Interviewer: The target is 4a-hydroxytetrahydrobiopterin dehydratase: MFVRFIVLLLVSFNQGFAKTCKLSEAELSQALPHLEAAGWALTETGDAIERIFTFSDSNEAFGFMTRCALKAESINHHPKWSNVYNRVAVTLTTHDVGGLSNLDLNMAVFMVELAG

The starting antibody Fv, numbered sequentially along each chain, is: VH: DVQLQESGPSLVKPSQTLSLTCSVTGDEEELYYLSWIRKFPGNRLEYMGYVSLDGDTGYNPSLKSRISITRDTSKNQYYLDLNSVTTEDTATYYCANSGFTYWGQGTLVTVSA VL: DIVLTQSPATLSVTPGNSVSLSCRASQSVGFRLHWYQQKSHESPRLLIKYANRRASGIPSRFRGRGRGTRFRLSINSVETEDFGMYFCQQTRGLPRTFGGGTKLEIK

The predicted pose of the binder on its target:
Amino acid sequence: MFVRFIVLLLVSFNQGFAKTCKLSEAELSQALPHLEAAGWALTETGDAIERIFTFSDSNEAFGFMTRCALKAESINHHPKWSNVYNRVAVTLTTHDVGGLSNLDLNMAVFMVELAG
Amino acid sequence: DVQLQESGPSLVKPSQTLSLTCSVTGDEEELYYLSWIRKFPGNRLEYMGYVSLDGDTGYNPSLKSRISITRDTSKNQYYLDLNSVTTEDTATYYCANSGFTYWGQGTLVTVSA
Amino acid sequence: DIVLTQSPATLSVTPGNSVSLSCRASQSVGFRLHWYQQKSHESPRLLIKYANRRASGIPSRFRGRGRGTRFRLSINSVETEDFGMYFCQQTRGLPRTFGGGTKLEIK
Repeated sequence: MFVRFIVLLLVSFNQGFAKTCKLSEAELSQALPHLEAAGWALTETGDAIERIFTFSDSNEAFGFMTRCALKAESINHHPKWSNVYNRVAVTLTTHDVGGLSNLDLNMAVFMVELAG
Repeated sequence: DVQLQESGPSLVKPSQTLSLTCSVTGDEEELYYLSWIRKFPGNRLEYMGYVSLDGDTGYNPSLKSRISITRDTSKNQYYLDLNSVTTEDTATYYCANSGFTYWGQGTLVTVSA
Repeated sequence: DIVLTQSPATLSVTPGNSVSLSCRASQSVGFRLHWYQQKSHESPRLLIKYANRRASGIPSRFRGRGRGTRFRLSINSVETEDFGMYFCQQTRGLPRTFGGGTKLEIK
């Protein structure tokens, strides 16, 4: 559900991943309920989203990070993240636009889908 | 779910440091940020600042360098230190999670000579 | 700082009637405006987030609307449990700020 909604939003915004575009307040307002339903939250400064992913063990956490790193390289957009045992804390933001962009949503969709 | 509880002295003398603790129990996955908020006599609320999961802080400029928000990851406790207090710092102090869905019960701190 | 001005300061209502509370921002906060209820001797309770989304467990008689600089909280058919203070809060600009509050009291 989350993945389908966010993909539809990206298509609706005519943004895809080919070009970095800062989300307008309206676009973020539309996406945020779905992001929150999938475990993401706006940071205290309001310019990034954050989520903690928890796995059954450290192997699963590392595998998740490895696959996300491949995705990040393919779209040239990399998360800020940390790992402790079976937990991966992820922050997504786009420094070049000073907030959230279509690339953050693209990465968020991929991570949620991969985590299952 | 998380539960938050403030603790600390109820009376502090002017020029001293006000030090409060927020104790957290429950699922830490729901606590991305811990914020401090205070309510003055007369029902005015003021956001004081936060500390994040990775230790980043952000403070209300009105409190300048008087404020410090820290955490002890081994005890699941968060601390507020407010230096050089005056009677204007008399308020009920709350801690709250990000999104402000969970609040502590509040602790009244009176600053009086 | 972004100043939030709430009006009226006090609103007297007979249970069963409906009310509307106002919050005006000194500059646009987009959709990032939230509403809290605080009853006597209790901690604040989140009612509405992001202008119009009810928080979990909030009755449907509470509705938020607005965008930019003008926001309203509506309470349809006020119940006796609804009396207390209501605050708006913005999270668009730093620092986060609260309005001065509206006291909802029995008429």

Designer: All structures and outcomes here come from computation, and no affinity is measured.

Interviewer: What does heavy-chain D54->F + F100->H do?

Designer: D54 forms a salt bridge with target K80, and F100 grazes target E44. The pair is predicted to improve binding and becomes the parent. F54 lies against target K80, W81 and S82, while H100 hydrogen-bonds to E44. Either the broader packing or the new bond could be responsible.

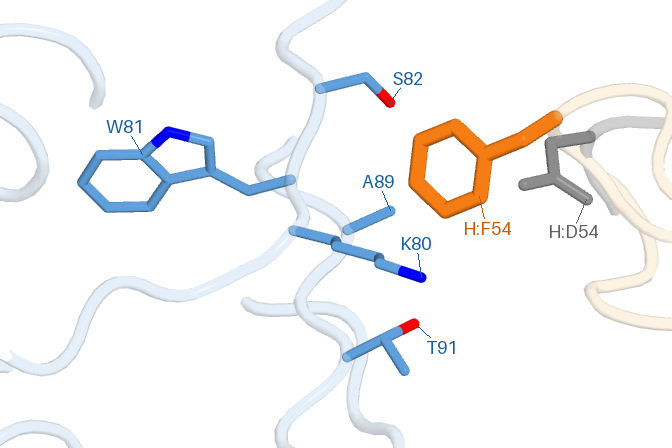
Heavy-chain D54->F beside target K80, W81 and S82, with the old side chain gray, the new orange and target residues blue. Each close-up shows one of several predicted models, with close polar atoms joined by dashes; the discussion ignores those that don't recur across predictions.

Interviewer: And heavy-chain E29->P + S98->Q with light-chain R96->L?

Designer: E29 has no lasting contact, S98 brushes target E44 and E50, and R96 grips E44 through a salt bridge and backbone hydrogen bond. Predicted binding is about unchanged, so the parent stays. P29 and Q98 add little, and L96 still rests on E44, suggesting that salt bridge is dispensable here.

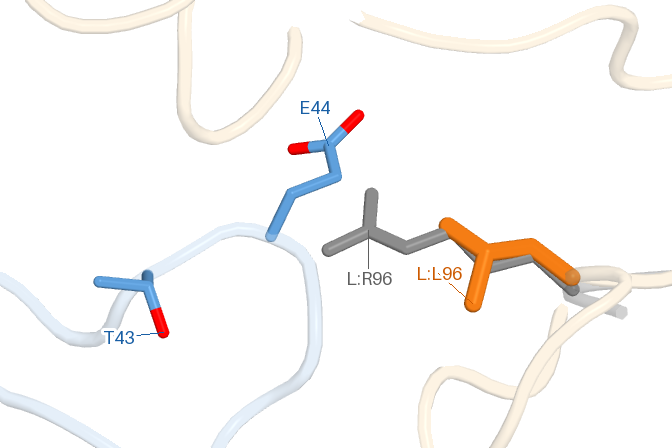
Light-chain R96->L near target T43 and E44.

Interviewer: How about heavy-chain Y50->V + G99->S?

Designer: Y50, in CDR-H2, covers target E44 and T45; G99 skims E44. This candidate is far less likely to bind, by the model. Valine reaches only E44, S99 makes no stable contact, and heavy-chain H100 loses its hydrogen bond. The large ring may support this patch.

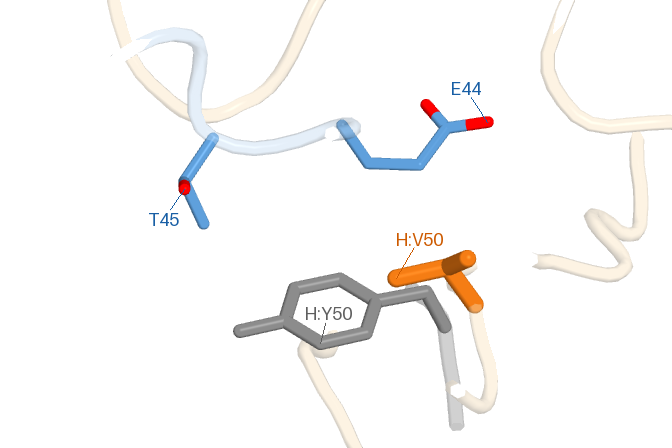
Heavy-chain Y50->V near target E44 and T45.

Interviewer: What happens with light-chain Y50->F + R96->W?

Designer: This Y50, in CDR-L2, sits against target L32 and L42, while R96 holds target E44. The candidate comes out far behind in the prediction, with no reliable placement. Tryptophan may crowd E44, or the tyrosine hydroxyl may matter; there are no contacts to judge by.

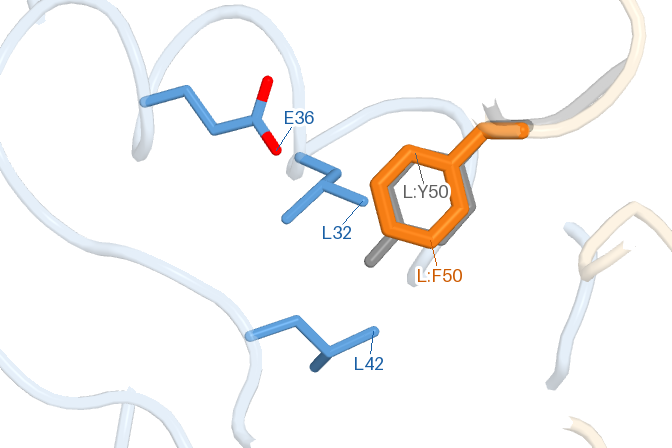
Light-chain Y50->F beside target L32, E36 and L42.

Interviewer: And heavy-chain Y32->G with light-chain Y50->L + R53->F?

Designer: Y32 spreads over target E50, R51, I52 and A89, hydrogen-bonding to T91 and the V90 backbone. Y50 covers target L32 and L42; R53 touches P33 and pairs with E36. The substitutions are expected to reduce affinity sharply. G32 loses contact, L50 keeps only L32, and F53 keeps P33 without the salt bridge. Several losses coincide, so the cause is unclear.

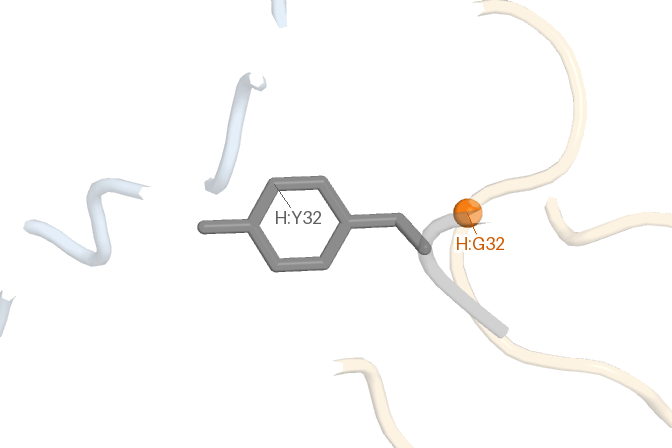
Heavy-chain Y32->G, with the old binder overlaid on the new pose and no target residue close enough to draw.

Interviewer: What about heavy-chain F54->Y with light-chain F31->R?

Designer: F54 contacts target K80, W81 and S82, and F31 leans on the target helix at L28 and S29. The candidate badly underperforms in silico, and its position is uncertain. Both substitutions add polarity at packing sites, which may be costly.

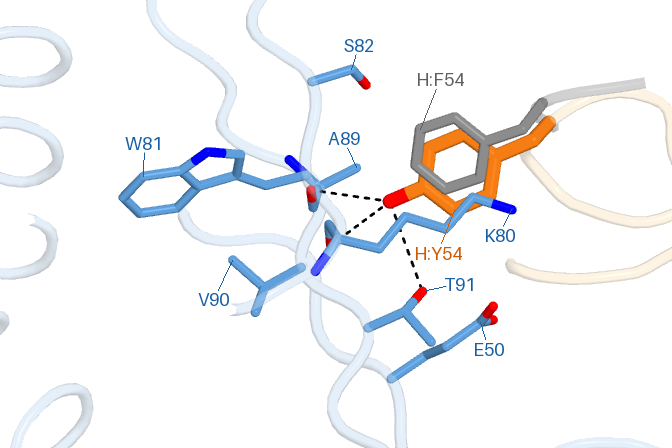
Heavy-chain F54->Y near target K80, W81 and S82.

Interviewer: Take heavy-chain Y32->D with light-chain R92->L.

Designer: Y32 has its broad contact with the target strands, and R92 a salt bridge to target E25. The prediction is roughly level, and the parent is retained. D32 only grazes target A41 and E50, and L92 hardly reaches E25. Apparently neither original side chain is essential.

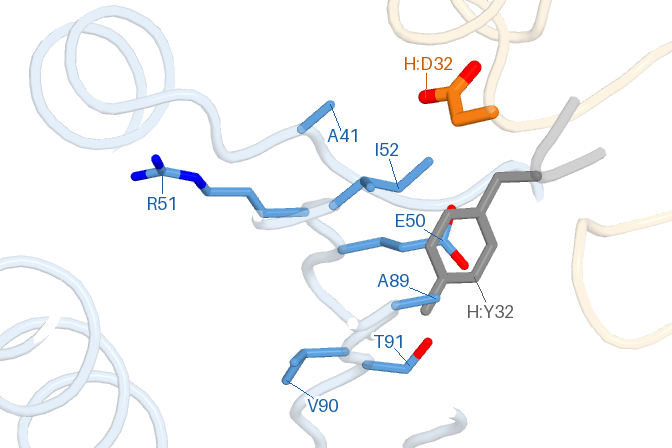
Heavy-chain Y32->D near target A41, E50 and I52.

Interviewer: And heavy-chain Y33->F with light-chain F31->D?

Designer: Y33 touches target T43, E44 and E50; F31 meets target L28 and S29. The pair is predicted to impair binding severely, leaving no trustworthy pose. Both charged replacements of F31 accompany this result, hinting that the helix prefers a hydrophobic partner, though neither is tested alone.

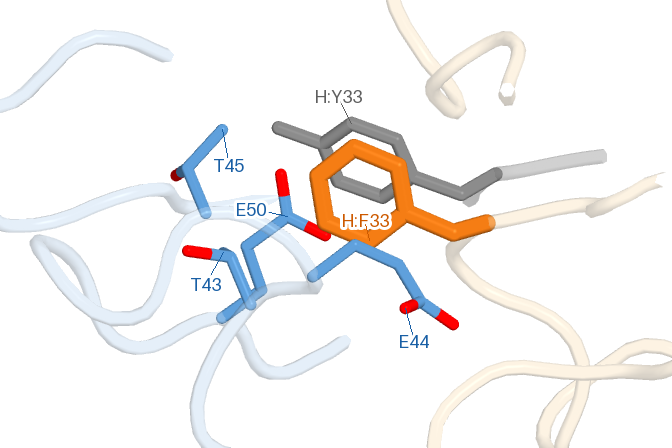
Heavy-chain Y33->F near target T43, E44 and E50.

Interviewer: What does heavy-chain L31->V + Y32->P + L34->I give?

Designer: Of these CDR-H1 residues, only Y32 steadily touches the target, around E50 to I52 and A89 to T91. The candidate outperforms the parent in silico and replaces it. P32 rests on target E50, V31 and I34 remain uninvolved, and heavy-chain L53 gains target A89. Contacts don't readily explain this; proline may favorably shape the loop.

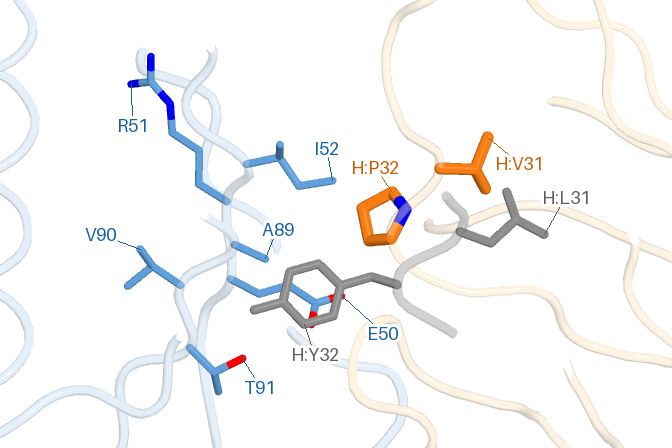
Heavy-chain Y32->P + L31->V near target E50, I52 and A89.

Interviewer: How does heavy-chain E29->D + Y33->A fare?

Designer: E29 is unengaged, while Y33 lies on target T43 and E44. The pair is expected to enhance affinity and is carried forward. D29 touches target I52, hydrogen-bonds to T54 and forms a salt bridge with R87. A33 just brushes target E50, and heavy-chain S35 and H100 lose their bonds to E44. The new anchor plausibly outweighs those losses.

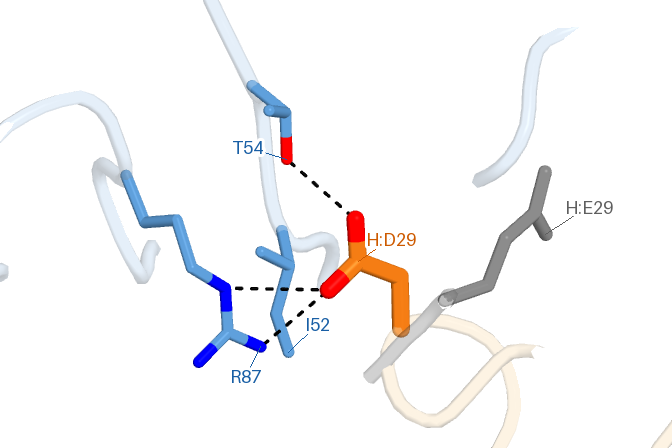
Heavy-chain E29->D beside target I52, T54 and R87.

Interviewer: And heavy-chain Y50->V with light-chain L94->Y?

Designer: Both original residues touch target T45, and Y50 also covers E44. By the model, this candidate is much less likely to bind. V50 retains only E44 and Y94 finds no steady partner, so leaving T45 uncovered may be the problem.

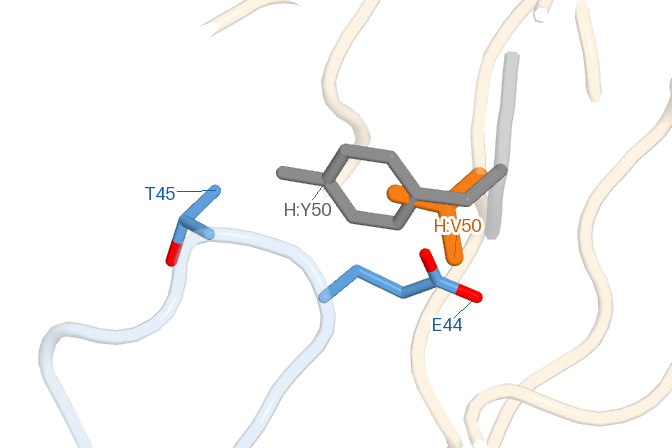
Heavy-chain Y50->V beside target E44 and T45.

Interviewer: What about heavy-chain L53->Y + G99->S?

Designer: L53 nestles against target I52 and A89; G99 has no persistent contact. Predicted affinity holds about steady, and the parent stays. Y53 meets the same residues and S99 none. Serine seems tolerable, which points toward Y50->V in their earlier pairing.

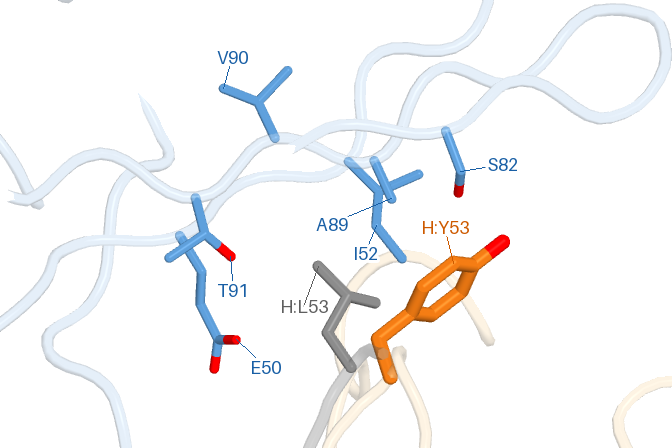
Heavy-chain L53->Y near target I52 and A89.

Interviewer: Suppose heavy-chain L53->Y comes with light-chain G30->S + T91->S.

Designer: L53 touches target I52 and A89, while G30 and T91 have no steady contacts. This comes out ahead in the prediction and becomes the parent. S30 hydrogen-bonds to target E25, S91 stays clear, and heavy-chain S98 and H100 bond to target E50 and E44, respectively. Y53 keeps leucine's contacts, and its previous candidate was level, so the light-chain substitutions probably contribute.

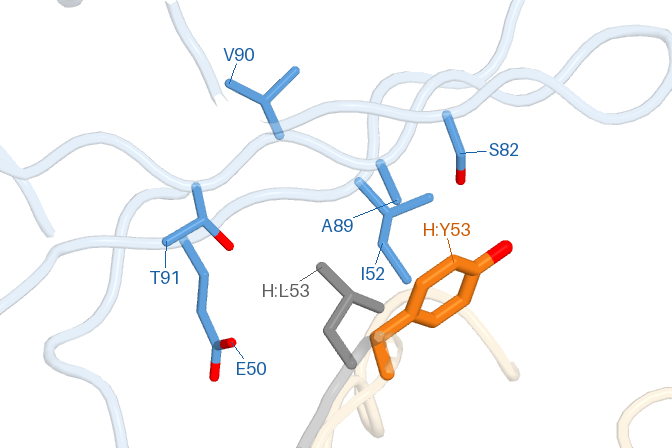
Heavy-chain L53->Y beside target E50, I52 and A89.

Interviewer: And heavy-chain Y50->E + G99->R?

Designer: Y50 spans target E44 and T45, and G99 lightly touches E44. A large reduction in affinity is expected. The new glutamate bonds to the E44 backbone but brings two negative charges together. R99 reaches target G39 and A41, while heavy-chain D29 loses its salt bridge to target R87. Repulsion may compound the loss of the ring.

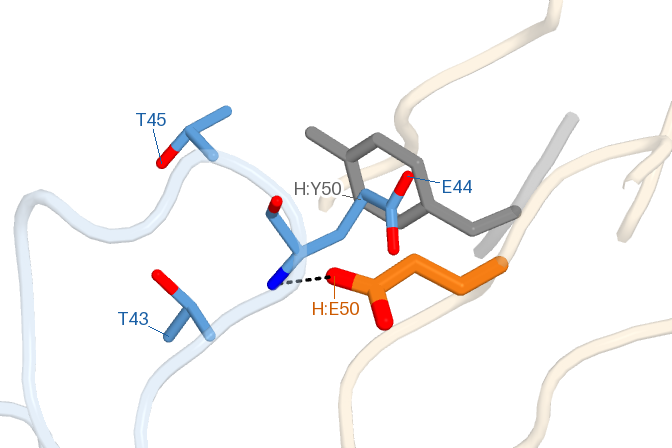
Heavy-chain Y50->E near target T43, E44 and T45.

Interviewer: How about heavy-chain A33->K + Y53->I with light-chain R32->H?

Designer: A33 grazes target E50, Y53 contacts I52 and A89, and R32 pairs with target E25 and bonds to the G46 backbone. The candidate falls far behind in the prediction. K33 gains salt bridges to target E44 and E50, I53 adds E50, and H32 keeps only a hydrogen bond to E25. Heavy-chain D29 loses all its contacts, so the new bridges may come at the expense of that anchor.

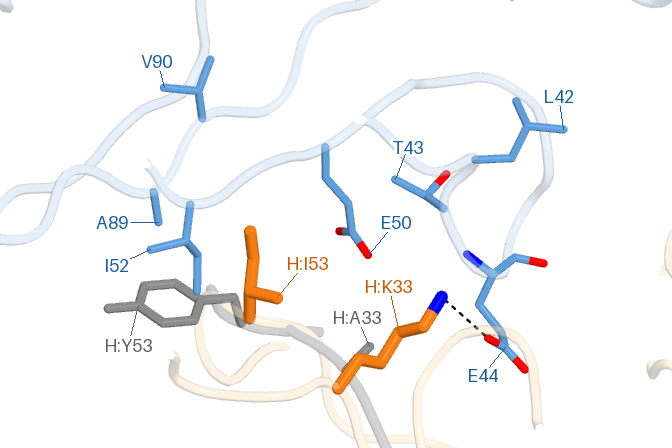
Heavy-chain Y53->I + A33->K near target E44, E50, I52 and A89.

Interviewer: What does heavy-chain E28->N with light-chain Y50->R do?

Designer: E28 skims target I52 and R87, and Y50 covers target L32 and L42. The pair is predicted to impair binding. N28 is equally peripheral. R50 keeps L32, loses L42 and pairs with target E36, while light-chain R53 loses that partner. It seems to sacrifice packing merely to relocate a salt bridge.

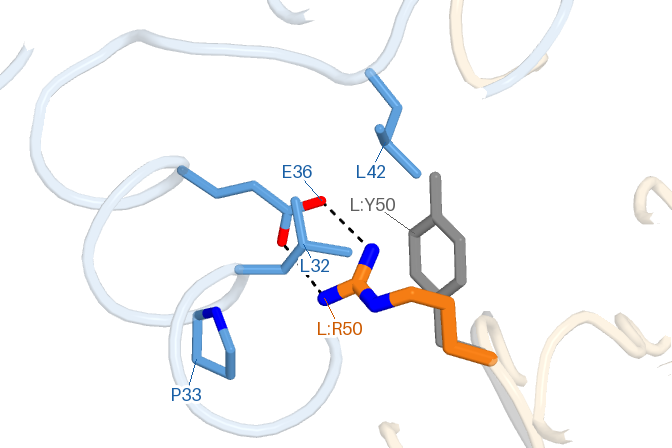
Light-chain Y50->R beside target L32, E36 and L42.

Interviewer: And heavy-chain Y50->R + Y53->W?

Designer: Y50 rests on target E44 and T45, Y53 on I52 and A89. This underperforms in silico by a wide margin. R50 forms a salt bridge with target E50 but gives up T45, and W53 trades A89 for V84 and R87. Hydrogen bonds from heavy-chain S98 and H100 and light-chain R96 disappear, suggesting a disturbed fit around E44.

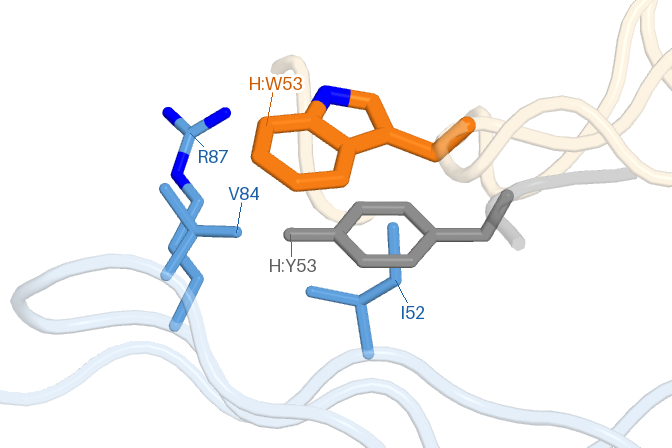
Heavy-chain Y53->W near target I52, V84 and R87, with the old binder overlaid on the new pose.

Interviewer: What about heavy-chain D29->R + Y53->F with light-chain R32->K?

Designer: D29 engages target I52, T54 and R87; Y53 touches I52 and A89; R32 holds target E25 and G46. The model makes this candidate less likely to bind. F53 preserves its packing, but R29 keeps only I52, K32 keeps only G46, and light-chain R92 also lets go of E25. Lost charge pairing at both sites is a plausible cause.

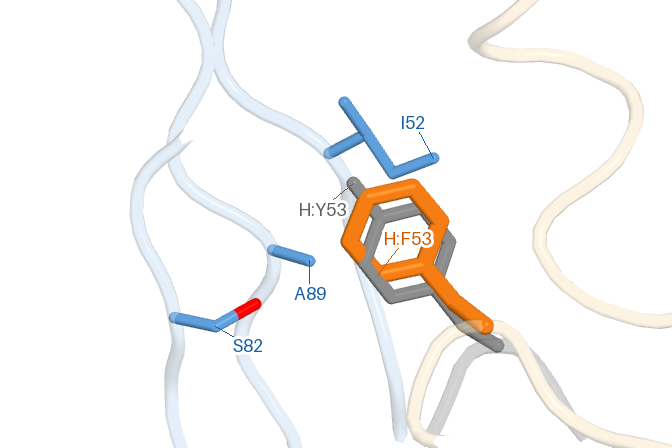
Heavy-chain Y53->F near target I52, S82 and A89.

Interviewer: Which design is best overall?

Designer: The one carrying heavy-chain E29->D + L31->V + Y32->P + Y33->A + L34->I + L53->Y + D54->F + F100->H and light-chain G30->S + T91->S. It comes out far ahead of the start in the prediction, with a confidently modelled interface: VH: DVQLQESGPSLVKPSQTLSLTCSVTGDEDEVPAISWIRKFPGNRLEYMGYVSYFGDTGYNPSLKSRISITRDTSKNQYYLDLNSVTTEDTATYYCANSGHTYWGQGTLVTVSA VL: DIVLTQSPATLSVTPGNSVSLSCRASQSVSFRLHWYQQKSHESPRLLIKYANRRASGIPSRFRGRGRGTRFRLSINSVETEDFGMYFCQQSRGLPRTFGGGTKLEIK

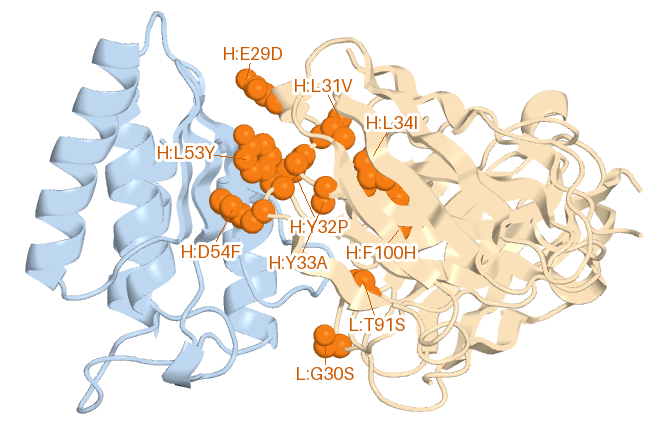
The final complex, target pale blue and binder pale orange, with side chains that differ from the start as orange spheres.

Interviewer: So what does this target want from a binder?

Designer: On the heavy chain, the predictions favor tyrosine at 50 over target E44 and T45, with hydrogen-bonding partners such as S35, Y47 and H100 around E44. They favor aspartate at 29 facing target T54 and R87, leucine or tyrosine at 53 against I52 and A89, and phenylalanine at 54 over K80 to S82. Compact P32 and A33 fit well.

On the light chain, they favor F31 and Y50 against the target helix and L42, S30 and R32 at target E25, and positive K49 and R53 near E36. R92 and R96 appear more replaceable.

Since substitutions come in groups, individual roles remain inferences. Still, the predictions argue against shrinking or charging either Y50, charging light-chain F31, and adding salt bridges that cost existing contacts.